Design review of a nanobody against FliT

A glutamate on a helix near the N-terminus of the target, the flagellar protein FliT from Betaproteobacteria, marked the spot where two loops of the starting nanobody met. Nothing was measured: all structures and binding effects were computed.

Target sequence: MLLMPSQIELYQEMSSLSDDMVSAARARDWDRLIALEQAVVALRDALMQDCGSDLSGPELEGKARLIQRILDNDAEVRRHTEPRLEQLRQFLGGRPVERVCGI

Starting nanobody: QVQLQESGGGLVQAGGSLRLSCAASGHTSGISIIGWFRQAPGKEREFVGAIRLKDGSTSYADSVKDRFTISRDNAKNTVYLEMNNLKPEDTAVYYCAALYNPNVPPDDPLNYAYWGQGTQVTVSS

Predicted starting complex, target first:
């Protein structure tokens, strides 16, 4: 019953990954940043396959906060990355929340 | 954040057996693969084996095939590396690591987003 990740759990995981991306970018650990970005893409793909789950009002508010945190982290990562890394990120499927359910 | 913690390392005689554990905590539901790597002094990190969490399928480096077995306990969110017929060449620090993208090679350490701190395994002759 609760053995499968919910939409909210996947967003929580994406938010955690994006926090770690900020840390990697600040440390100039580009290999780690690329591995984390691949992880975000994998989670986005999982969310797209599970699109359509109904969320309560409080869950929608929680989702919105997680999405905002992810966007803020993306901005911070970009302050440290070169244009080539941003092009690779777009090639790997774009920003993690831009194309996910109801965006 | 995801945290991985290895345990179960130690000193063992050649021919002996040892079981390592990799405990995962944090937001782990998106992890597709847990891999085991090892690094001997003065050598590069070497792939040992991996398990796909979706279906439990495993793969191993040729040097450890038939001696090492990877398994998991989903109830404890733990992956095991059972090492049998250990040789002095198996002496290394053993690491577990988490890989999210199921479509990339599991034997490339650059594909892994999170790493444990490692546990020492020493095999005496």
């Amino acid at each position: 019953m609760l053995l499968m990740p919910s939409q909210i759990e996947l967003y929580q995981e994406m938010s955690s990954l994006s926090d770690d991306m900020v840390s990697a970018a600040r440390a100039r650990d580009w290999d780690r940043l690329i591995a984390l970005e691949q992880a975000v893409v994998a989670l986005r793909d999982a969310l797209m396959q599970d699109c359509g789950s109904d969320l309560s009002g409080p869950e929608l508010e929680g989702k919105a906060r997680l999405i905002q945190r992810i966007l803020d982290n993306d901005a911070e990562v970009r302050r440290h990355t070169e244009p080539r890394l941003e092009q690779l990120r777009q090639f790997l499927g774009g920003r993690p929340v831009e194309r996910v359910c109801g965006i | 954040q995801v945290q991985l913690q290895e345990s179960g390392g130690g000193l063992v005689q050649a021919g002996g057996s040892l079981r390592l554990s990799c405990a995962a905590s944090g937001h782990t539901s998106g992890i597709s693969i847990i891999g085991w790597f090892r690094q001997a002094p003065g050598k590069e990190r070497e792939f040992v084996g991996a398990i796909r969490l979706k279906d439990g399928s495993t793969s191993y480096a040729d040097s450890v095939k038939d001696r090492f077995t990877i398994s998991r306990d989903n109830a404890k969110n733990t992956v095991y590396l059972e090492m049998n017929n250990l040789k002095p060449e198996d002496t290394a620090v053993y690491y577990c690591a988490a890989l999210y993208n199921p479509n990339v090679p599991p034997d490339d350490p650059l594909n892994y987003a999170y790493w444990g701190q490692g546990t020492q395994v020493t095999v005496s002759s």

Numbering was sequential along each chain, with no antibody scheme. The glutamate, FliT Glu13, took hydrogen bonds from binder Ser29 and Gly30 in CDR1 and Tyr100 in CDR3. Binder Tyr100, Ala113 and Tyr114 covered a nonpolar patch of FliT Leu17, Ala35, Leu36, Ala39 and Leu43. Each variant was made from the best design so far, called the reference, and only improvements were kept.

Against the starting reference, Leu110Thr with Asn111Leu in CDR3 was predicted to leave binding about unchanged. Leu110 had rested on FliT Asp31, whereas threonine only grazed FliT Ala35. Position 111 stayed at the fringe of FliT Ala35 and Gln38. Both positions appeared peripheral.

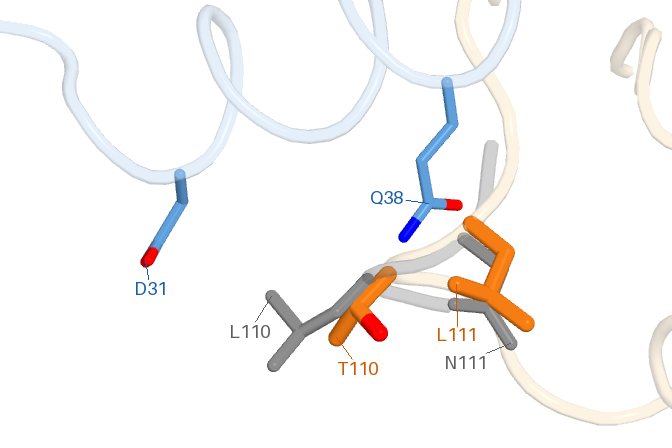
Leu110Thr and Asn111Leu are shown with old side chains gray, new ones orange, and FliT Asp31 and Gln38 blue. Dashes in these pictures mark polar contacts in a single prediction; a bond that most other predictions lack is treated as absent in the text.

For Gly30Asn, Tyr112Phe and Ala113Tyr, the computed call was far worse. No reliable pose emerged, so the new contacts were unknown. Ala113 had fitted against FliT Ala35 and Leu36, where a tyrosine ring may have lacked room, though the other mutations could also have been responsible.

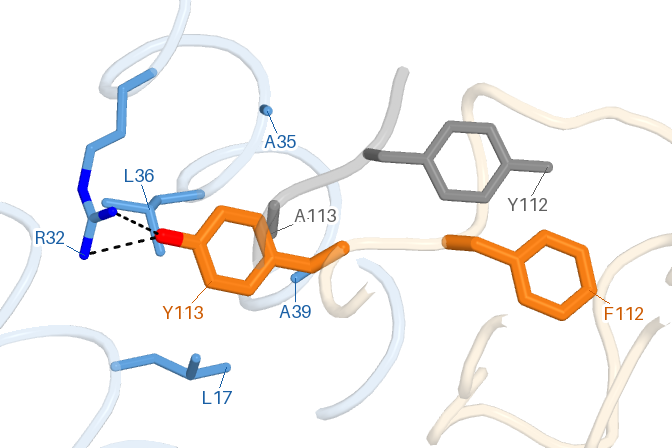
Ala113Tyr and Tyr112Phe are shown with FliT Arg32, Ala35 and Leu36.

Introducing Tyr100Ile, Ala113Asn and Tyr114Trp lowered predicted binding sharply, and the binder could not be placed with confidence. Each tyrosine had combined leucine contacts with a hydrogen bond to an acid, Tyr100 to FliT Glu13 and Tyr114 to FliT Asp20. Removing both hydroxyls while reshaping neighboring side chains plausibly spoiled the fit.

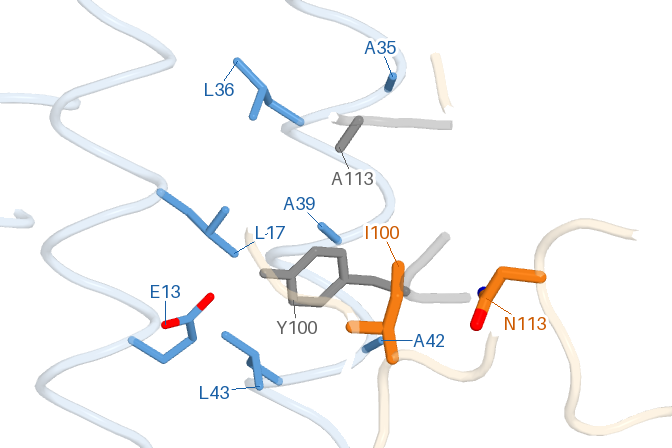
Tyr100Ile and Ala113Asn are shown with FliT Glu13, Leu17, Leu36 and Leu43.

Val104Ser with Asn111Ser came out level with the reference in the prediction. In CDR3, Ser104 brushed FliT Gln38 as valine had, while Ser111 lost faint contacts with FliT Ala35 and Gln38. There was seemingly little to lose.

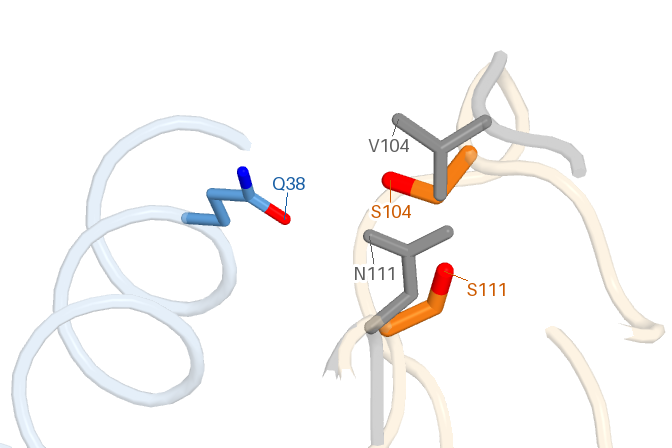
Val104Ser and Asn111Ser are shown with FliT Gln38.

When Ile31Phe, Tyr100Leu and Tyr114Arg were made, predicted binding fell steeply. The variant had no dependable pose. Ile31 in CDR1 had only skimmed FliT Glu13, so losing both aromatic rings over FliT Leu17 seemed the likelier cause, although no mutation was isolated.

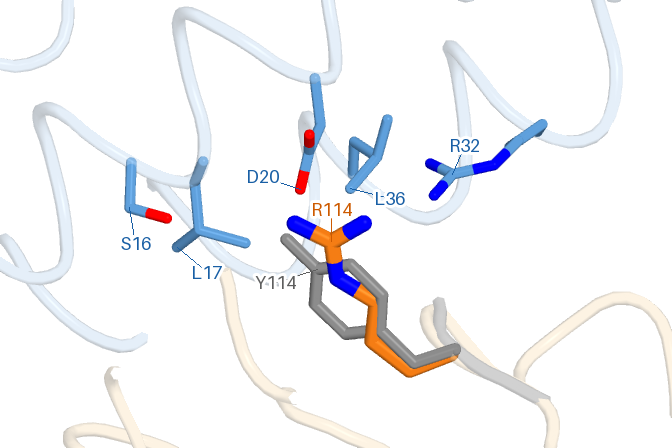
Tyr114Arg is laid onto the earlier design's pose, with FliT Leu17, Asp20 and Leu36.

Against the reference, Ser29Phe, Gly30Ser and Pro109Glu were predicted to leave a roughly equivalent binder. Phe29 added contact with FliT Glu9 but gave up a side-chain hydrogen bond to Glu13. Ser30 gained a bond to Glu13 while binder Tyr100 lost one, so the changes may have cancelled. Position 109 in CDR3 made no steady contact with the target.

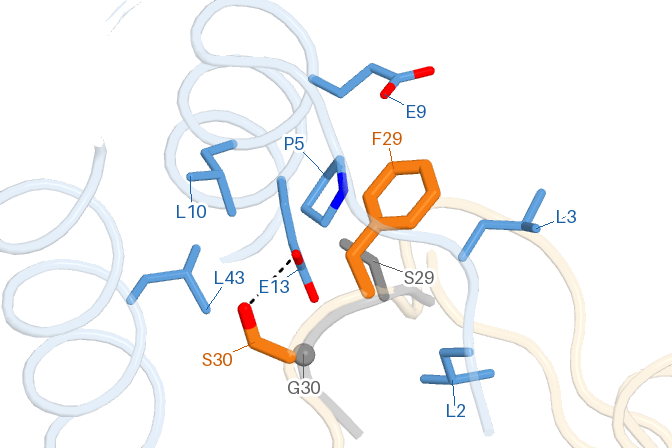
Ser29Phe and Gly30Ser are shown with FliT Pro5, Glu9 and Glu13.

For Gly30Ser with Tyr114Arg, the computed call was better, and both were carried forward. Tyr114 had covered FliT Leu17 and Leu36 and bonded to Asp20. Arginine kept the Leu17 contact, formed salt bridges with FliT Glu13 and Asp20, and hydrogen-bonded to Ser16 between them, a plausible match for an acidic helix face. Binder Ser30 lay against Glu13, although positions 29 and 30 lost their hydrogen bonds to it. Binder Val2 gained a backbone bond to that glutamate, and binder Asn101 reached FliT Ala42.

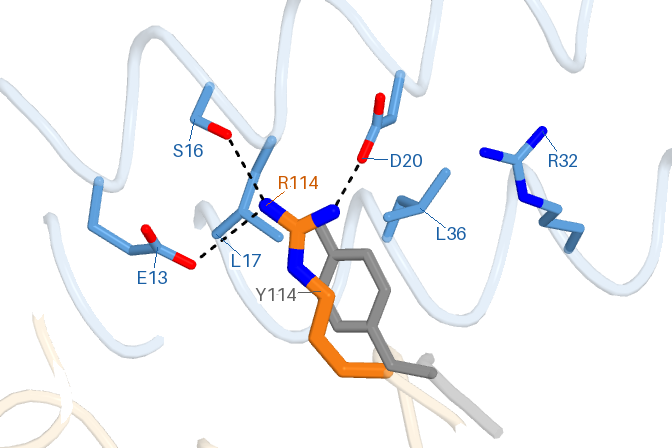
Tyr114Arg is shown with FliT Glu13, Ser16, Leu17 and Asp20.

Introducing Tyr100Phe and Arg114Glu greatly lowered predicted binding and left no credible pose. Phenylalanine lacked the hydroxyl that had bonded to FliT Glu13, and glutamate put a negative charge where arginine had bridged FliT Glu13 and Asp20. Either change could have done the damage.

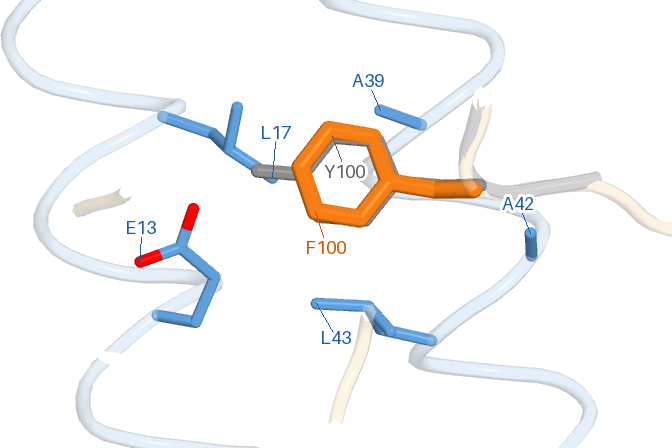
Tyr100Phe is laid onto the earlier design's pose, with FliT Glu13, Leu17 and Leu43.

Ser29Tyr with Ala113Arg was computed to come out far behind the reference, with its placement uncertain. Ser29 had touched FliT Pro5 and bonded to Glu9, and Ala113 had sat on FliT Leu36. Since position 29 had tolerated a ring earlier, crowding at 113 was the stronger suspect.

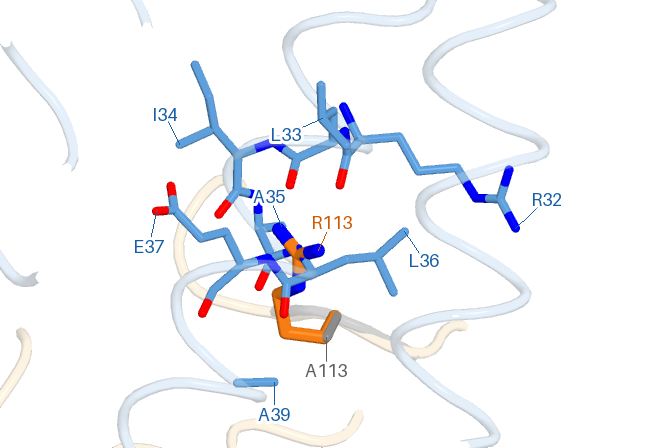
Ala113Arg is laid onto the earlier design's pose, with FliT Arg32, Ala35 and Leu36.

When His27Leu, Lys54Arg and Val104Leu were made, predicted binding went up, and all three entered the reference. His27 in CDR1 had lain against FliT Gln12 and Glu13, whereas leucine spanned Pro5, Glu9 and Glu13. Leu104 reached FliT Gln38, which valine had not steadily touched. Arg54 in CDR2 made no lasting contact, so the added packing was the likelier explanation.

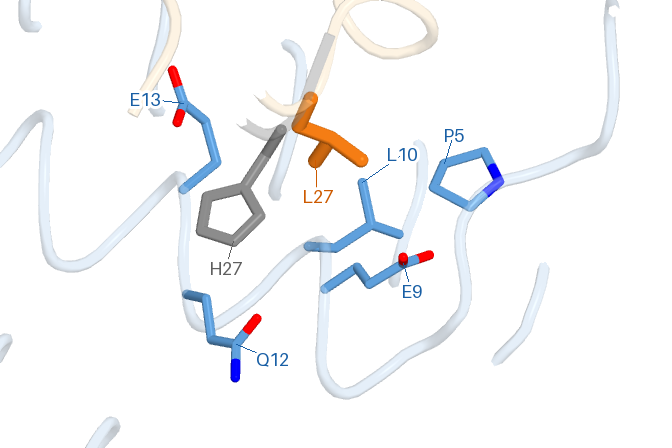
His27Leu is shown with FliT Pro5, Glu9, Gln12 and Glu13.

Against this reference, Leu27Arg with Ser29Ala was predicted to leave binding much the same. Arg27 traded packing on FliT Pro5 and Glu9 for a salt bridge to Glu13 and a bond to the Gln12 backbone, while Ala29 settled on FliT Pro5. Binder Val2 lost its bond to Glu13 and binder Tyr100 left FliT Leu43, perhaps offsetting the gains.

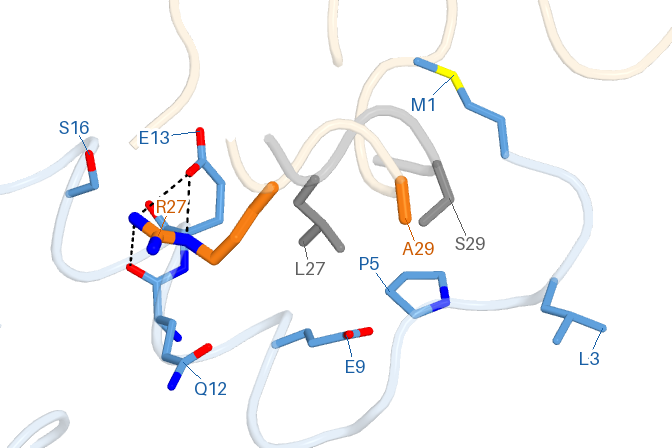
Leu27Arg and Ser29Ala are shown with FliT Pro5, Gln12 and Glu13.

For Leu27Phe with Ser30Asp, the computed call was far worse. Phe27 kept FliT Pro5 and Glu9 but lost Glu13, Asp30 pressed on FliT Leu43, and binder Tyr100 came off FliT Leu17. A carboxylate against a leucine and near Glu13 was probably unfavorable, though the larger ring may have contributed.

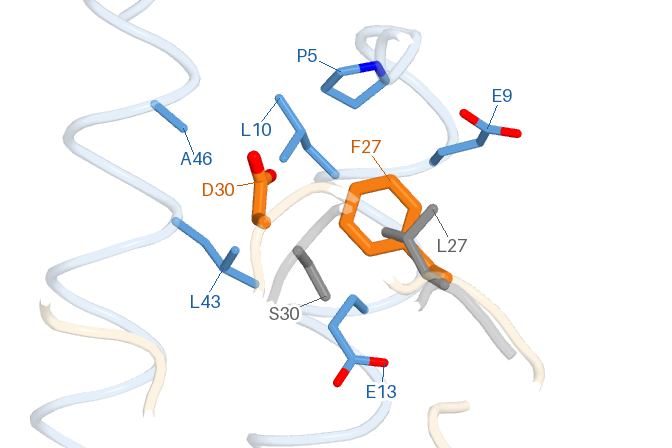
Leu27Phe and Ser30Asp are shown with FliT Pro5, Glu13 and Leu43.

Introducing Thr28Tyr and Leu110Arg raised predicted binding, and both were kept. The contacts did not explain this. Neither residue at CDR1 position 28 steadily touched the target, and Arg110 only grazed FliT Asp31 and Ala35, where leucine had rested on Asp31. Longer-range attraction to the acidic target was possible, but no salt bridge appeared.

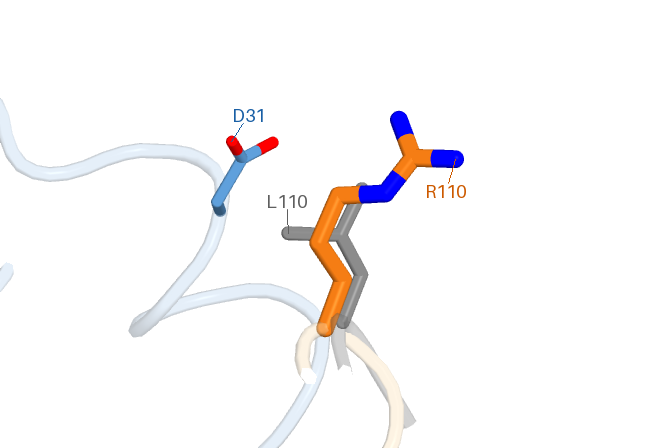
Leu110Arg is shown with FliT Asp31.

Leu27His with Arg114Tyr came out behind the reference in the prediction. Histidine exchanged FliT Pro5 and Glu9 for Glu13, and tyrosine replaced the salt bridges with wider packing and a hydrogen bond to FliT Asp20. Binder Ser29 and Ser30 gained bonds to Glu13, but binder Val2 and Tyr100 lost theirs, apparently a poor trade overall.

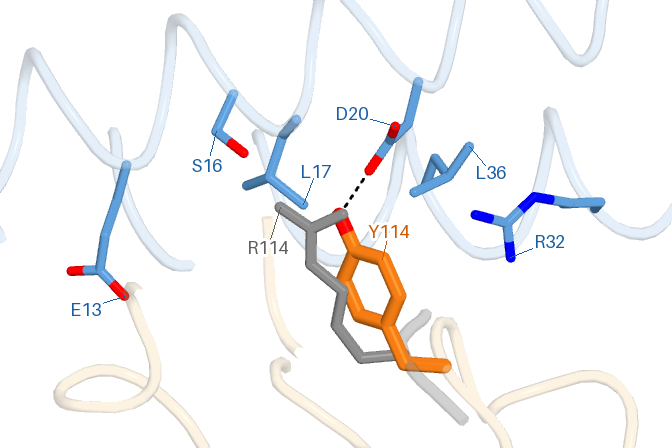
Arg114Tyr is shown with FliT Glu13, Leu17, Asp20 and Leu36.

When Ser29Ala and Arg114Tyr were made, predicted binding stayed put. Alanine touched FliT Leu2 and Pro5 just as serine had. Tyr114 covered FliT Leu17, Asp20, Arg32 and Leu36, perhaps making up for the salt bridges, and binder Arg54 reached FliT Met4. This pointed to His27 as the likelier liability in the preceding variant.

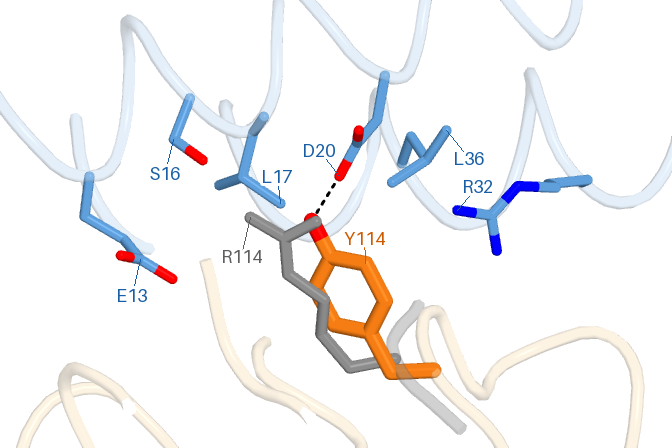
Arg114Tyr is shown with FliT Leu17, Asp20, Arg32 and Leu36.

Against the reference, Ile33Ala, Leu53Ile and Arg114Tyr were predicted to give a better binder, and all were retained. Tyr114 again traded the salt bridges for packing on FliT Leu17, Asp20 and Leu36 and a bond to Asp20. Ala33 in CDR1 made no steady contact and Ile53 in CDR2 merely brushed FliT Leu2, but binder Arg54 now lay against Leu2 and bonded to its backbone. Since Arg114Tyr had brought no gain in other company, the other two mutations may have helped by repositioning CDR2.

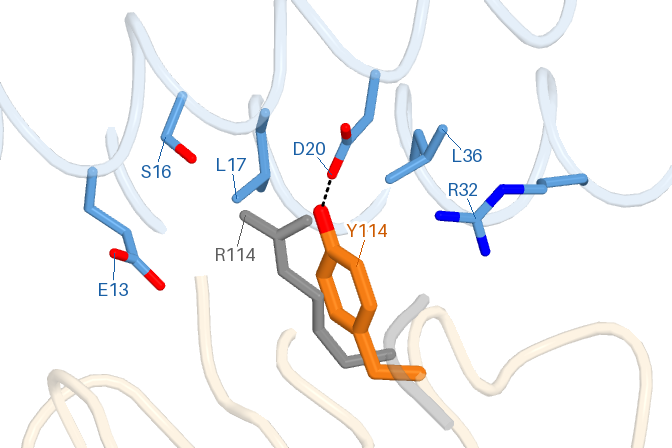
Arg114Tyr is shown with FliT Ser16, Leu17, Asp20 and Leu36.

That variant was the best overall, predicted to bind far better than the start, with a confidently modelled interface. It carried His27Leu, Thr28Tyr, Gly30Ser, Ile33Ala, Leu53Ile, Lys54Arg, Val104Leu and Leu110Arg, with position 114 back at its original tyrosine.

Final nanobody: QVQLQESGGGLVQAGGSLRLSCAASGLYSSISAIGWFRQAPGKEREFVGAIRIRDGSTSYADSVKDRFTISRDNAKNTVYLEMNNLKPEDTAVYYCAALYNPNLPPDDPRNYAYWGQGTQVTVSS

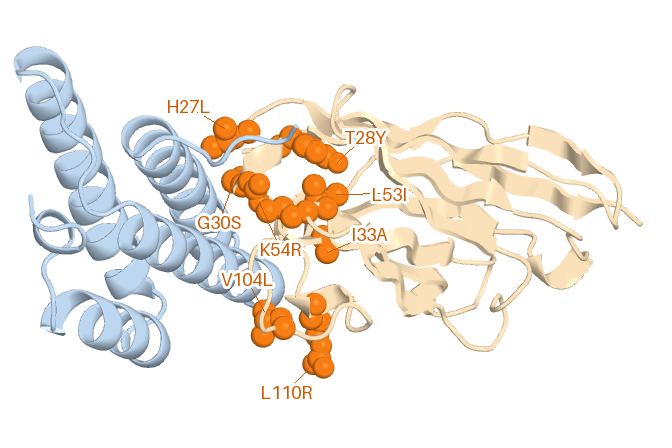
The final complex is shown with FliT pale blue, the binder pale orange and side chains that differ from the start as orange spheres.

The predictions favored a binder that covered FliT's leucine patch while offering hydrogen bonds or positive charge to its Glu13 and Asp20. Binder positions 100 and 114 carried that core, with tyrosine at 100 and either tyrosine or arginine at 114, beside a small Ala113. Around them, the best design put binder Leu27 against FliT Glu9 and Glu13, binder Leu104 on FliT Gln38, and binder Tyr28, Ser29 and Arg54 along the target's N-terminal loop. The predictions disfavored replacing Tyr100, enlarging Ala113 and placing an acid at 30 or 114, although each was seen only alongside other mutations.